Target, a bacterial L,D-transpeptidase: MKRIEISILNQSLEFADHSKSKTYKVSTSRFGPGEEKDSHRTPRGKHIIRAKIGEGEPYGMIFKGRRPTGQIYNDEVNSNSEDWILTRILWLSGKELGKNRLGNVDTMQRYIYIHGVPDHYDLGSPRSIGCINMFNSDILDLFDQVEVGTEVYIN

Starting minibinder, 74 residues: QSEEEKELELLALLIDIIILERLARRQGRNVQFEQFSEEEVEQAMKFFAEIIASDSEKAEELRKMMAEAEESER

Predicted complex (target, then binder):
Amino acid sequence: MKRIEISILNQSLEFADHSKSKTYKVSTSRFGPGEEKDSHRTPRGKHIIRAKIGEGEPYGMIFKGRRPTGQIYNDEVNSNSEDWILTRILWLSGKELGKNRLGNVDTMQRYIYIHGVPDHYDLGSPRSIGCINMFNSDILDLFDQVEVGTEVYIN
Amino acid sequence: QSEEEKELELLALLIDIIILERLARRQGRNVQFEQFSEEEVEQAMKFFAEIIASDSEKAEELRKMMAEAEESER
């Protein structure tokens, strides 16, 4: 059984599949944990991967509106001040009605992803505005091992 | 399971169907999501029809949510 556990305290993502596991460094929201719409916080609790986006796209593909733009992120021409979504997107949906699903506490409707970011970013401390950031090589590795419906627990 | 809980689950299913099926139409093969069964779709559509027939405020709220999901650039 495949599962993911994200620790906001440790800024880590653990993927487990039967007897094997792997831990990745991530960054969650710099505003801390929170489930409410427009809080810019990383939602907690039981989730699943609702959709996998970006299969077949090259490393560093820039996404906007969940669509590949056709452009590859480049440090020389792309601004460091933007919130970049790169390479792959794992779109999360809450599993706990009233806590992270429906109403003003719906992880999916808040567009909370696990996604790649520029390679020069220093991850391992809170810096996002809600999503879970991963290095591009790490999200490629994770993406190829997970499936839609994989459980994701954020604590 | 209470009737209210069942209604909330059907609402969640309806929202998922609307958002994900519309996303798949726009992006094609590079989006992977779980296919909904014909039974799930039928249940959700019956529930949607009931809301539209009986609760105009909730029906308008659902229409706004569907429009936002379809046009989101996030």

The site combines a strand region of the target (Arg50 to Ile53, and Trp91), helical Met108 and Gln109, and loop residues including Arg66, Arg67, Arg101, Leu102 and Tyr111. The binder lays its first helix across this surface, runs the following loop along target Ala51 to Gly54, and brings the end of its third helix to Arg66 and Tyr111. All structures and outcomes here are computed, not measured. Each variant is compared with the parent sequence, meaning the best design so far.

Is the L8Y/R74K variant better, worse or a tie?

Prediction: Far worse. In the parent, Leu8 of the first helix rests on target Leu102, while terminal Arg74 lies against target Tyr111 and makes backbone hydrogen bonds to Arg66 and Tyr113. The variant has no reliable docked structure. Tyrosine's bulk or lysine's shorter reach could be responsible.

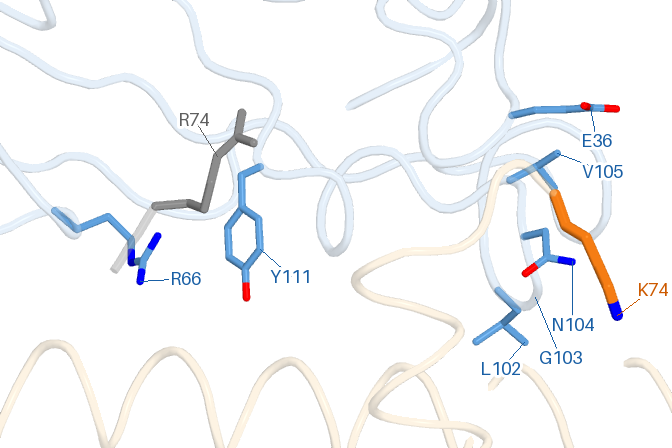
R74K overlaid on the parent's pose near target Arg66 and Tyr111, with the old side chain gray, the new one orange and target residues blue. In every panel, a dashed line is a polar contact in that particular model; the text counts only contacts that most of the models share.

How does E9G/Q32M compare with the parent sequence?

Prediction: It probably underperforms by a wide margin. Glu9 touches target Leu97, and loop residue Gln32 pairs its backbone with target Lys52, leans on that residue and hydrogen-bonds to Glu55. The variant cannot be placed confidently. Glycine may loosen the first helix, and methionine lacks glutamine's amide, but their effects cannot be separated.

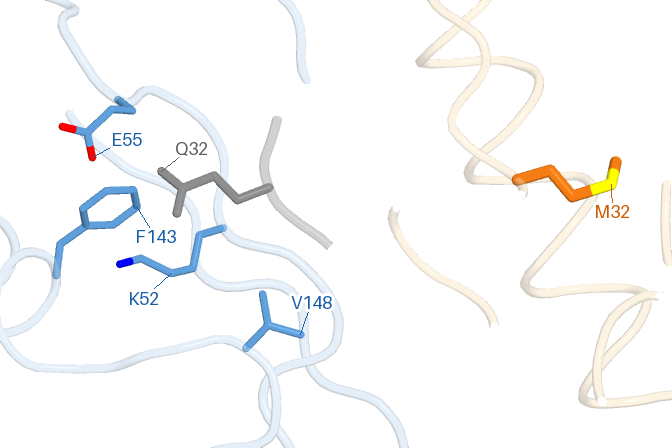
Q32M overlaid on the parent's pose beside target Lys52 and Glu55.

Is Q32D/R74D expected to increase affinity?

Prediction: No, a decrease is expected. No dependable pose emerges. Aspartate at 32 would bring negative charge near target Glu55, and at 74 it would offer less surface to target Tyr111. Either might hurt.

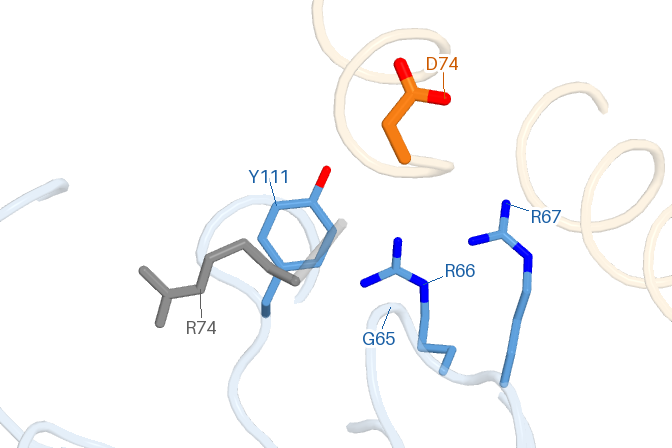
R74D overlaid on the parent's pose near target Arg66, Arg67 and Tyr111.

Is N30Y/Q32L a gain-of-affinity change?

Prediction: No, modelled affinity falls. Loop residue Asn30 pairs its backbone with target Gly54 and hydrogen-bonds to Glu57. The variant's placement is uncertain, perhaps because two hydrophobic side chains suit this acidic edge of the target poorly.

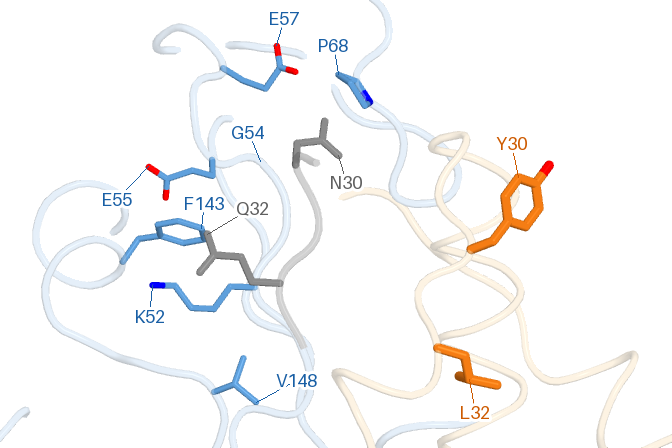
N30Y/Q32L overlaid on the parent's pose by target Lys52, Gly54, Glu55 and Glu57.

Before I order Q32N, does it hurt binding?

Prediction: Yes, computed binding suffers. Asparagine keeps the amide on a shorter side chain, yet no trustworthy pose results. An amide alone evidently does not suffice here, and asparagine may favor a loop shape less suited to pairing with target Lys52. The starting design remains the parent.

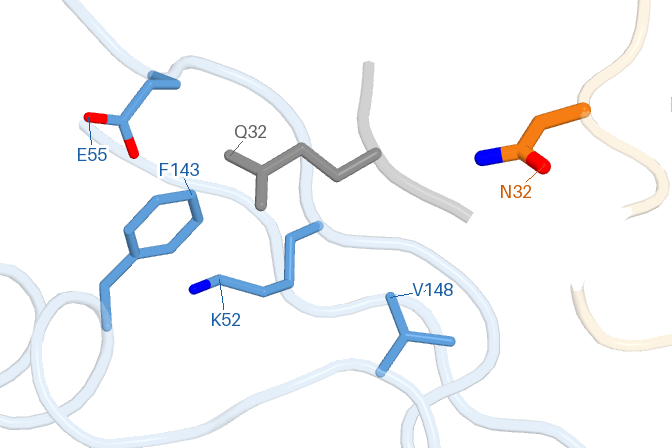
Q32N overlaid on the parent's pose beside target Lys52 and Glu55.

Does N30G/E61Q come out better, worse or tied?

Prediction: Better. Gly30 keeps the backbone pairing with target Gly54 while giving up the hydrogen bond to Glu57. Position 61, in the third helix, makes no lasting target contact before or after. Binder Ile15 gains contact with target Gln109, while Glu34 loses its salt bridge to target Arg50 and Ser72 its backbone bond to target Arg66. Glycine may ease the turn out of the first helix, though neither substitution is tested alone. Both enter the parent sequence.

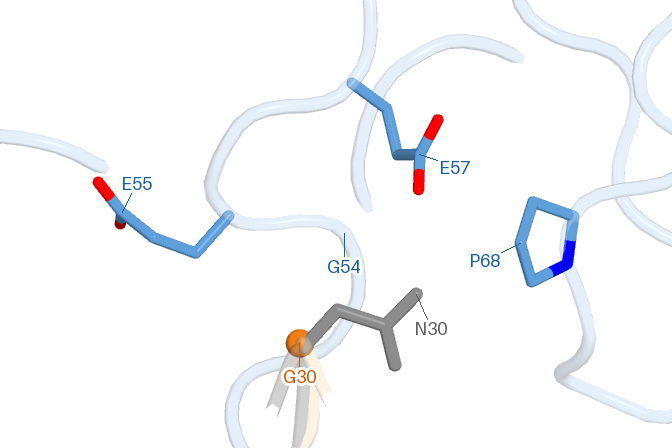
N30G beside target Gly54, Glu55 and Glu57.

How does A69L fare against the new parent?

Prediction: It probably matches it. Ala69, in the third helix, only grazes target Arg66 and Tyr111. Leucine reaches target Gln109 and makes a backbone hydrogen bond to Tyr111, and binder Ser72 regains its bond to target Arg66. The added contacts bring no clear benefit, so alanine stays.

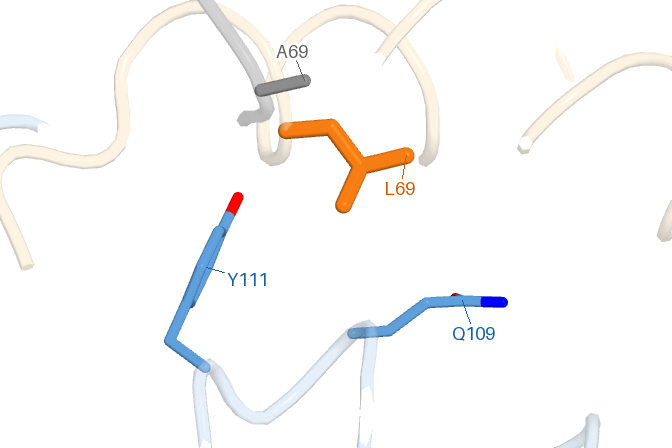
A69L next to target Gln109 and Tyr111.

Should E34D raise affinity?

Prediction: No, a decrease is expected. Loop residue Glu34 now just brushes target Arg50 and Val148, and aspartate brushes only Val148. The longer side chain may hold its charge nearer the arginine, although such faint contacts are thin evidence.

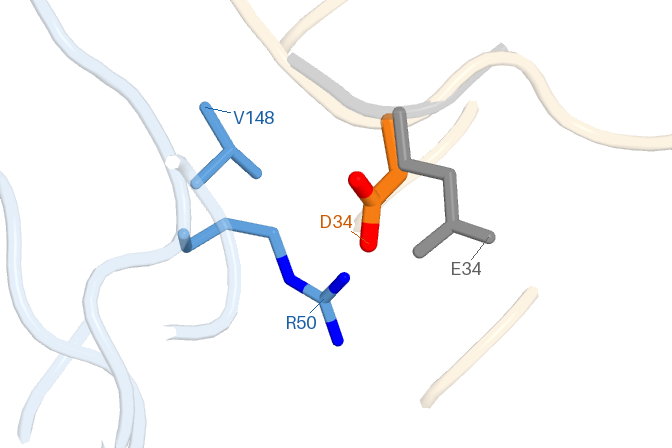
E34D near target Arg50 and Val148.

Does F36N/A69S gain affinity?

Prediction: No, it reduces predicted affinity. Asn36, like the loop phenylalanine it replaces, skims target Arg50, and Ser69 is as marginal against target Arg66 and Tyr111 as alanine. The contacts do not explain the loss.

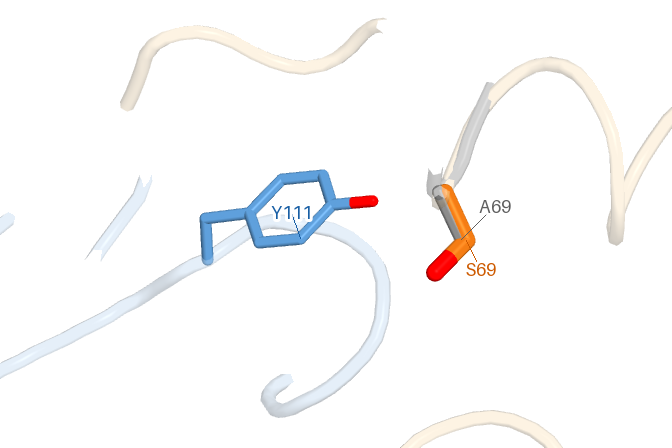
A69S near target Tyr111.

If I order F36V/A69T, will binding suffer?

Prediction: No, it looks essentially neutral. Val36 drifts out of contact, and Thr69 lightly touches target Gln109 and Tyr111. Binder Asp16 adds contacts with target Arg50, Ser93 and Met108, while Ile15 leaves target Gln109. Position 36 apparently need not be aromatic. The parent is kept.

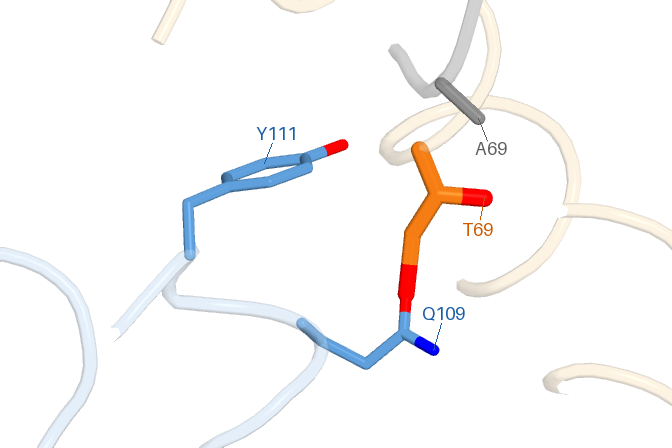
A69T next to target Gln109 and Tyr111.

Better, worse or a tie for D16Y/R74L?

Prediction: Far worse. Asp16, in the first helix, forms salt bridges with target Arg50 and Arg101, whereas Arg74 now has only glancing contacts. The variant finds no convincing pose. Removing the acid from between the arginines is the likelier cause, but R74L may contribute.

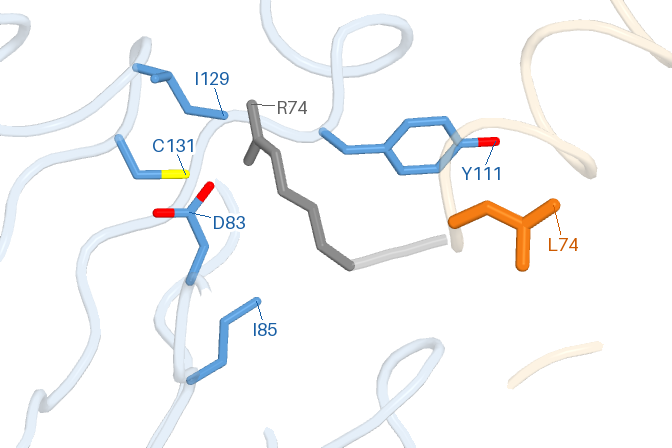
R74L overlaid on the parent's pose near target Ile85, Tyr111 and Cys131.

How does G30N/Q32E measure up to the parent?

Prediction: It probably falls far short. Asn30 recovers its hydrogen bond to target Glu57 and lies against Gly54 and Glu55. Glu32 keeps the backbone pairing with target Lys52, but its side chain leaves Lys52 and Glu55 for Val148. Binder Ile15 also loses target Gln109. Repulsion from Glu55 is plausible, as is a cost for giving up glycine.

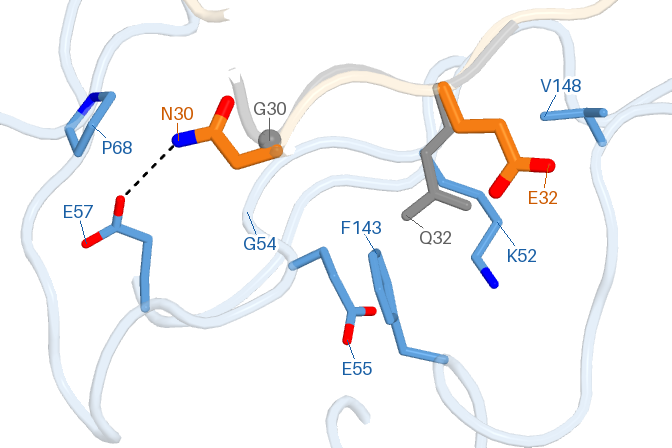
G30N/Q32E among target Lys52, Glu55, Glu57 and Val148.

Would A69K/E73L be expected to increase affinity?

Prediction: No, a large decrease is expected. In the parent, Glu73 at the end of the third helix pairs its backbone with target Gly65. The variant has no reliable pose. It adds a positive charge and removes a negative one near target Arg66 and Arg67, which could be repulsive.

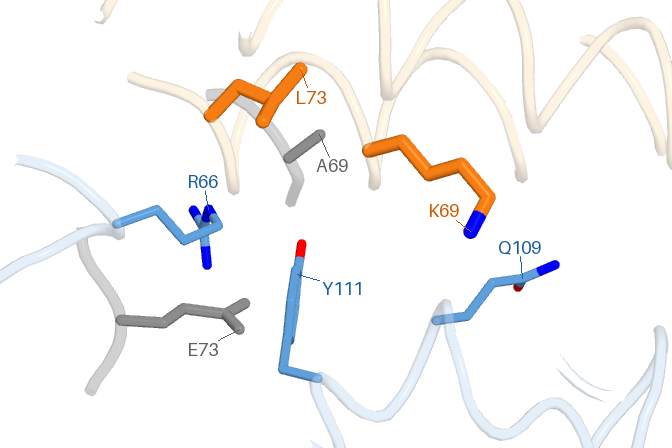
A69K/E73L with target Arg66, Gln109 and Tyr111.

Is F33Y/R74A a gain in affinity?

Prediction: No, modelled affinity drops. Tyr33 rests on target Ala51 just as the loop's phenylalanine does, while Ala74 loses arginine's light contacts. Binder Ser72 gains a hydrogen bond to target Tyr111, but Glu73 lets go of target Gly65 and Ile15 of target Gln109. The shifted C-terminus may matter, though the added hydroxyl cannot be excluded.

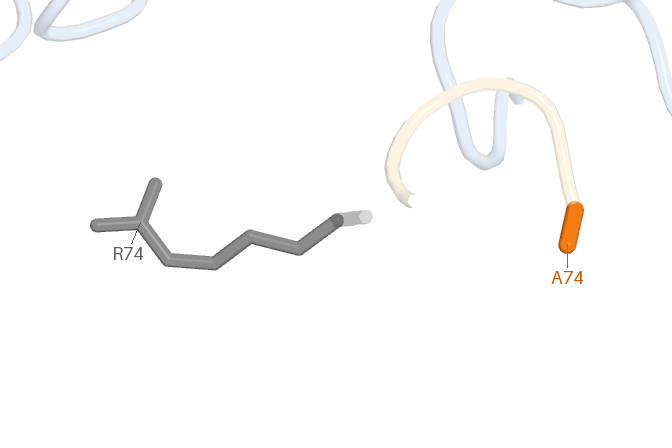
R74A with the parent binder overlaid on the new pose and no target residue close enough to draw.

Before Q32S/A69F goes on the order sheet, does it hurt binding?

Prediction: No, it is predicted to help greatly. Ser32 keeps only the backbone pairing with target Lys52, so glutamine's side-chain contacts appear dispensable. Phe69 lies against target Arg66, where an aromatic face could suit the flat, positive guanidinium group. Binder Glu73 switches from target Gly65 to a backbone hydrogen bond with Arg67, and Leu20 loses target Trp91. The credit cannot be divided, and both substitutions join the parent sequence.

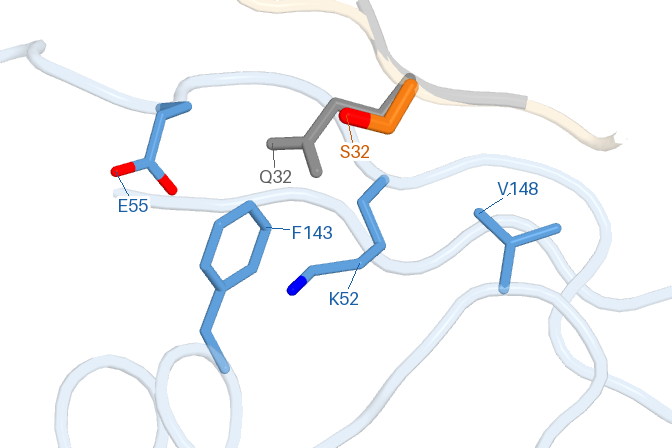
Q32S beside target Lys52 and Glu55.

Is the E73D variant better, worse or a tie?

Prediction: Far worse. Asp73 trades the bond to target Arg67 for backbone pairing with Gly65. Binder Ser72 loses its hydrogen bond to target Arg66, and binder Arg26 comes close to that like charge. New contacts from Phe69 to target Trp91 and Arg74 to target Arg66 do not compensate. Since the charge is conserved, side-chain length or aspartate's weaker helix preference probably matters.

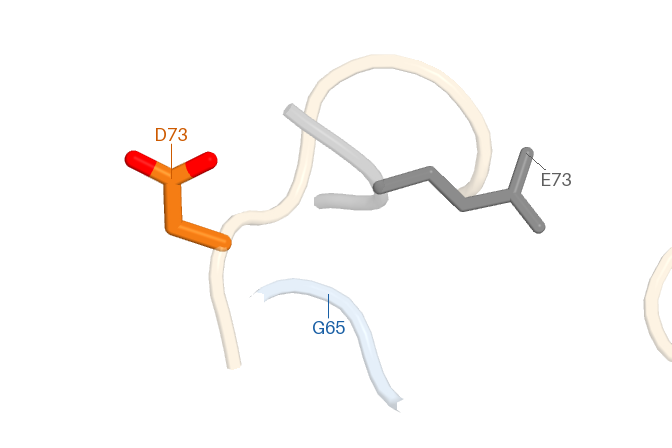
E73D near target Gly65, with the parent binder overlaid on the new pose.

How does F69L/S72D compare with the parent?

Prediction: It probably does far worse. Leu69 loses the ring's contact with target Arg66 and only grazes Tyr111. Asp72 still lies on target Tyr111 and bonds to Arg66, now through backbone, while binder Glu73 loses target Arg67. The result fits a useful role for phenylalanine, but S72D could share the blame.

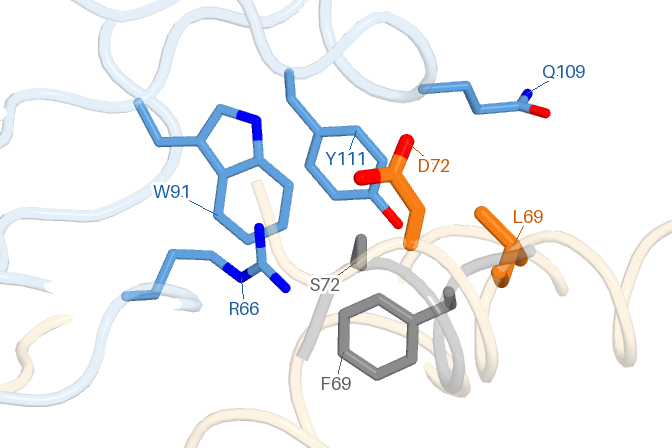
F69L/S72D among target Arg66, Trp91, Gln109 and Tyr111.

Is L23W/E73N likely to increase affinity?

Prediction: No, a large decrease is expected. Leu23, in the first helix, nestles among target Ile53, Arg66 and Trp91. The variant cannot be docked with confidence. Tryptophan may overfill that space, and Asn73 both shortens the side chain and removes an acid near the target's arginines.

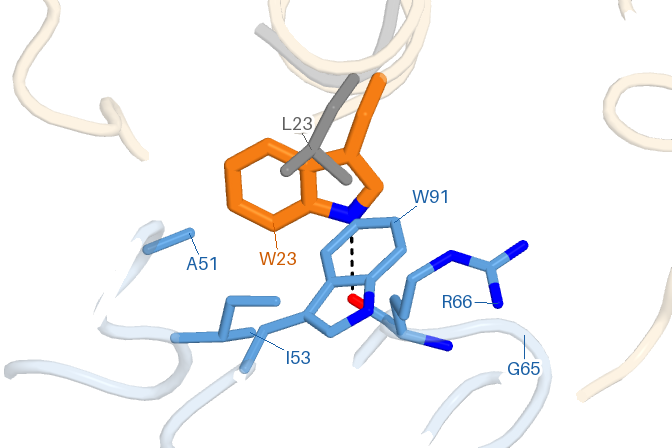
L23W among target Ile53, Arg66 and Trp91.

Is Q27N a gain-of-affinity substitution?

Prediction: Yes, computed affinity improves. Gln27, late in the first helix, hydrogen-bonds to the backbone of target Arg66 and leans on Arg67. Asparagine keeps the hydrogen bond without the leaning contact, and binder Glu73 also releases target Arg67. Lost contacts do not explain a gain, but a shorter amide may make the same bond with less flexibility to give up. Q27N is carried forward.

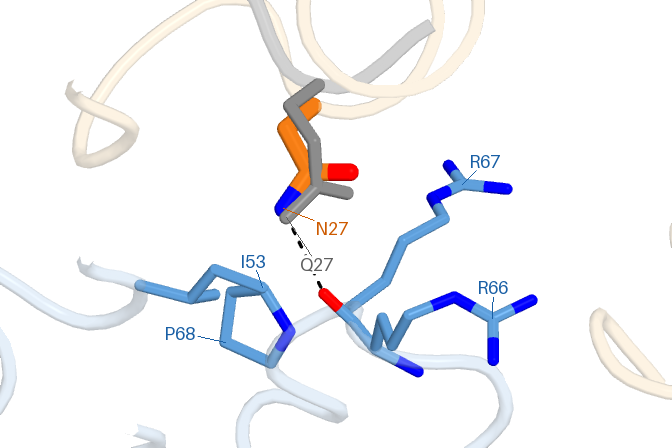
Q27N beside target Arg66 and Arg67.

The best design overall is Q27N/N30G/Q32S/E61Q/A69F, which has a confidently modelled interface and is predicted to bind far better than the start.

Its sequence: QSEEEKELELLALLIDIIILERLARRNGRGVSFEQFSEEEVEQAMKFFAEIIASDSEKAEQLRKMMAEFEESER

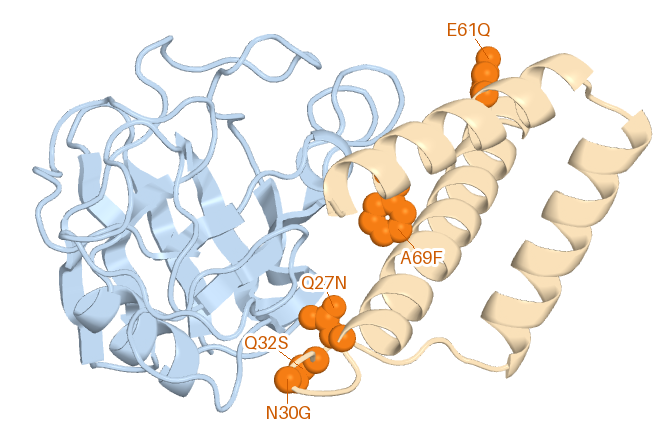
The final complex, with the target pale blue, the binder pale orange and the substituted side chains as orange spheres.

What does this target want from a binder?

The predictions favor a first helix with aliphatic side chains: Leu8 and Ala12 on target Leu102, Ile15 on Gln109, Ile19 on Trp91, Leu20 on Arg50 and Met108, and Leu23 among Ile53, Arg66 and Trp91. They also favor an acid at 16 between target Arg50 and Arg101, and a short amide at 27 for the backbone of target Arg66. Much of this helix is never varied, so its role is inferred from contacts.

In the loop, they favor small residues, Gly30 and Ser32, pairing through backbone with target Gly54, Glu55 and Lys52, while Val31 and Phe33 cover target Ile53 and Ala51. In the third helix, Phe69 and Ser72 engage target Arg66 and Tyr111, and Glu68 forms a salt bridge with target Lys37.

The clearest things to avoid are aspartate at 34 or 73 and asparagine at 32, each predicted to weaken binding alone. Large aromatics at 8, 16, 23 or 30, acidic or hydrophobic residues at 32, and replacements of Arg74 also fare poorly in the predictions, though always alongside another substitution.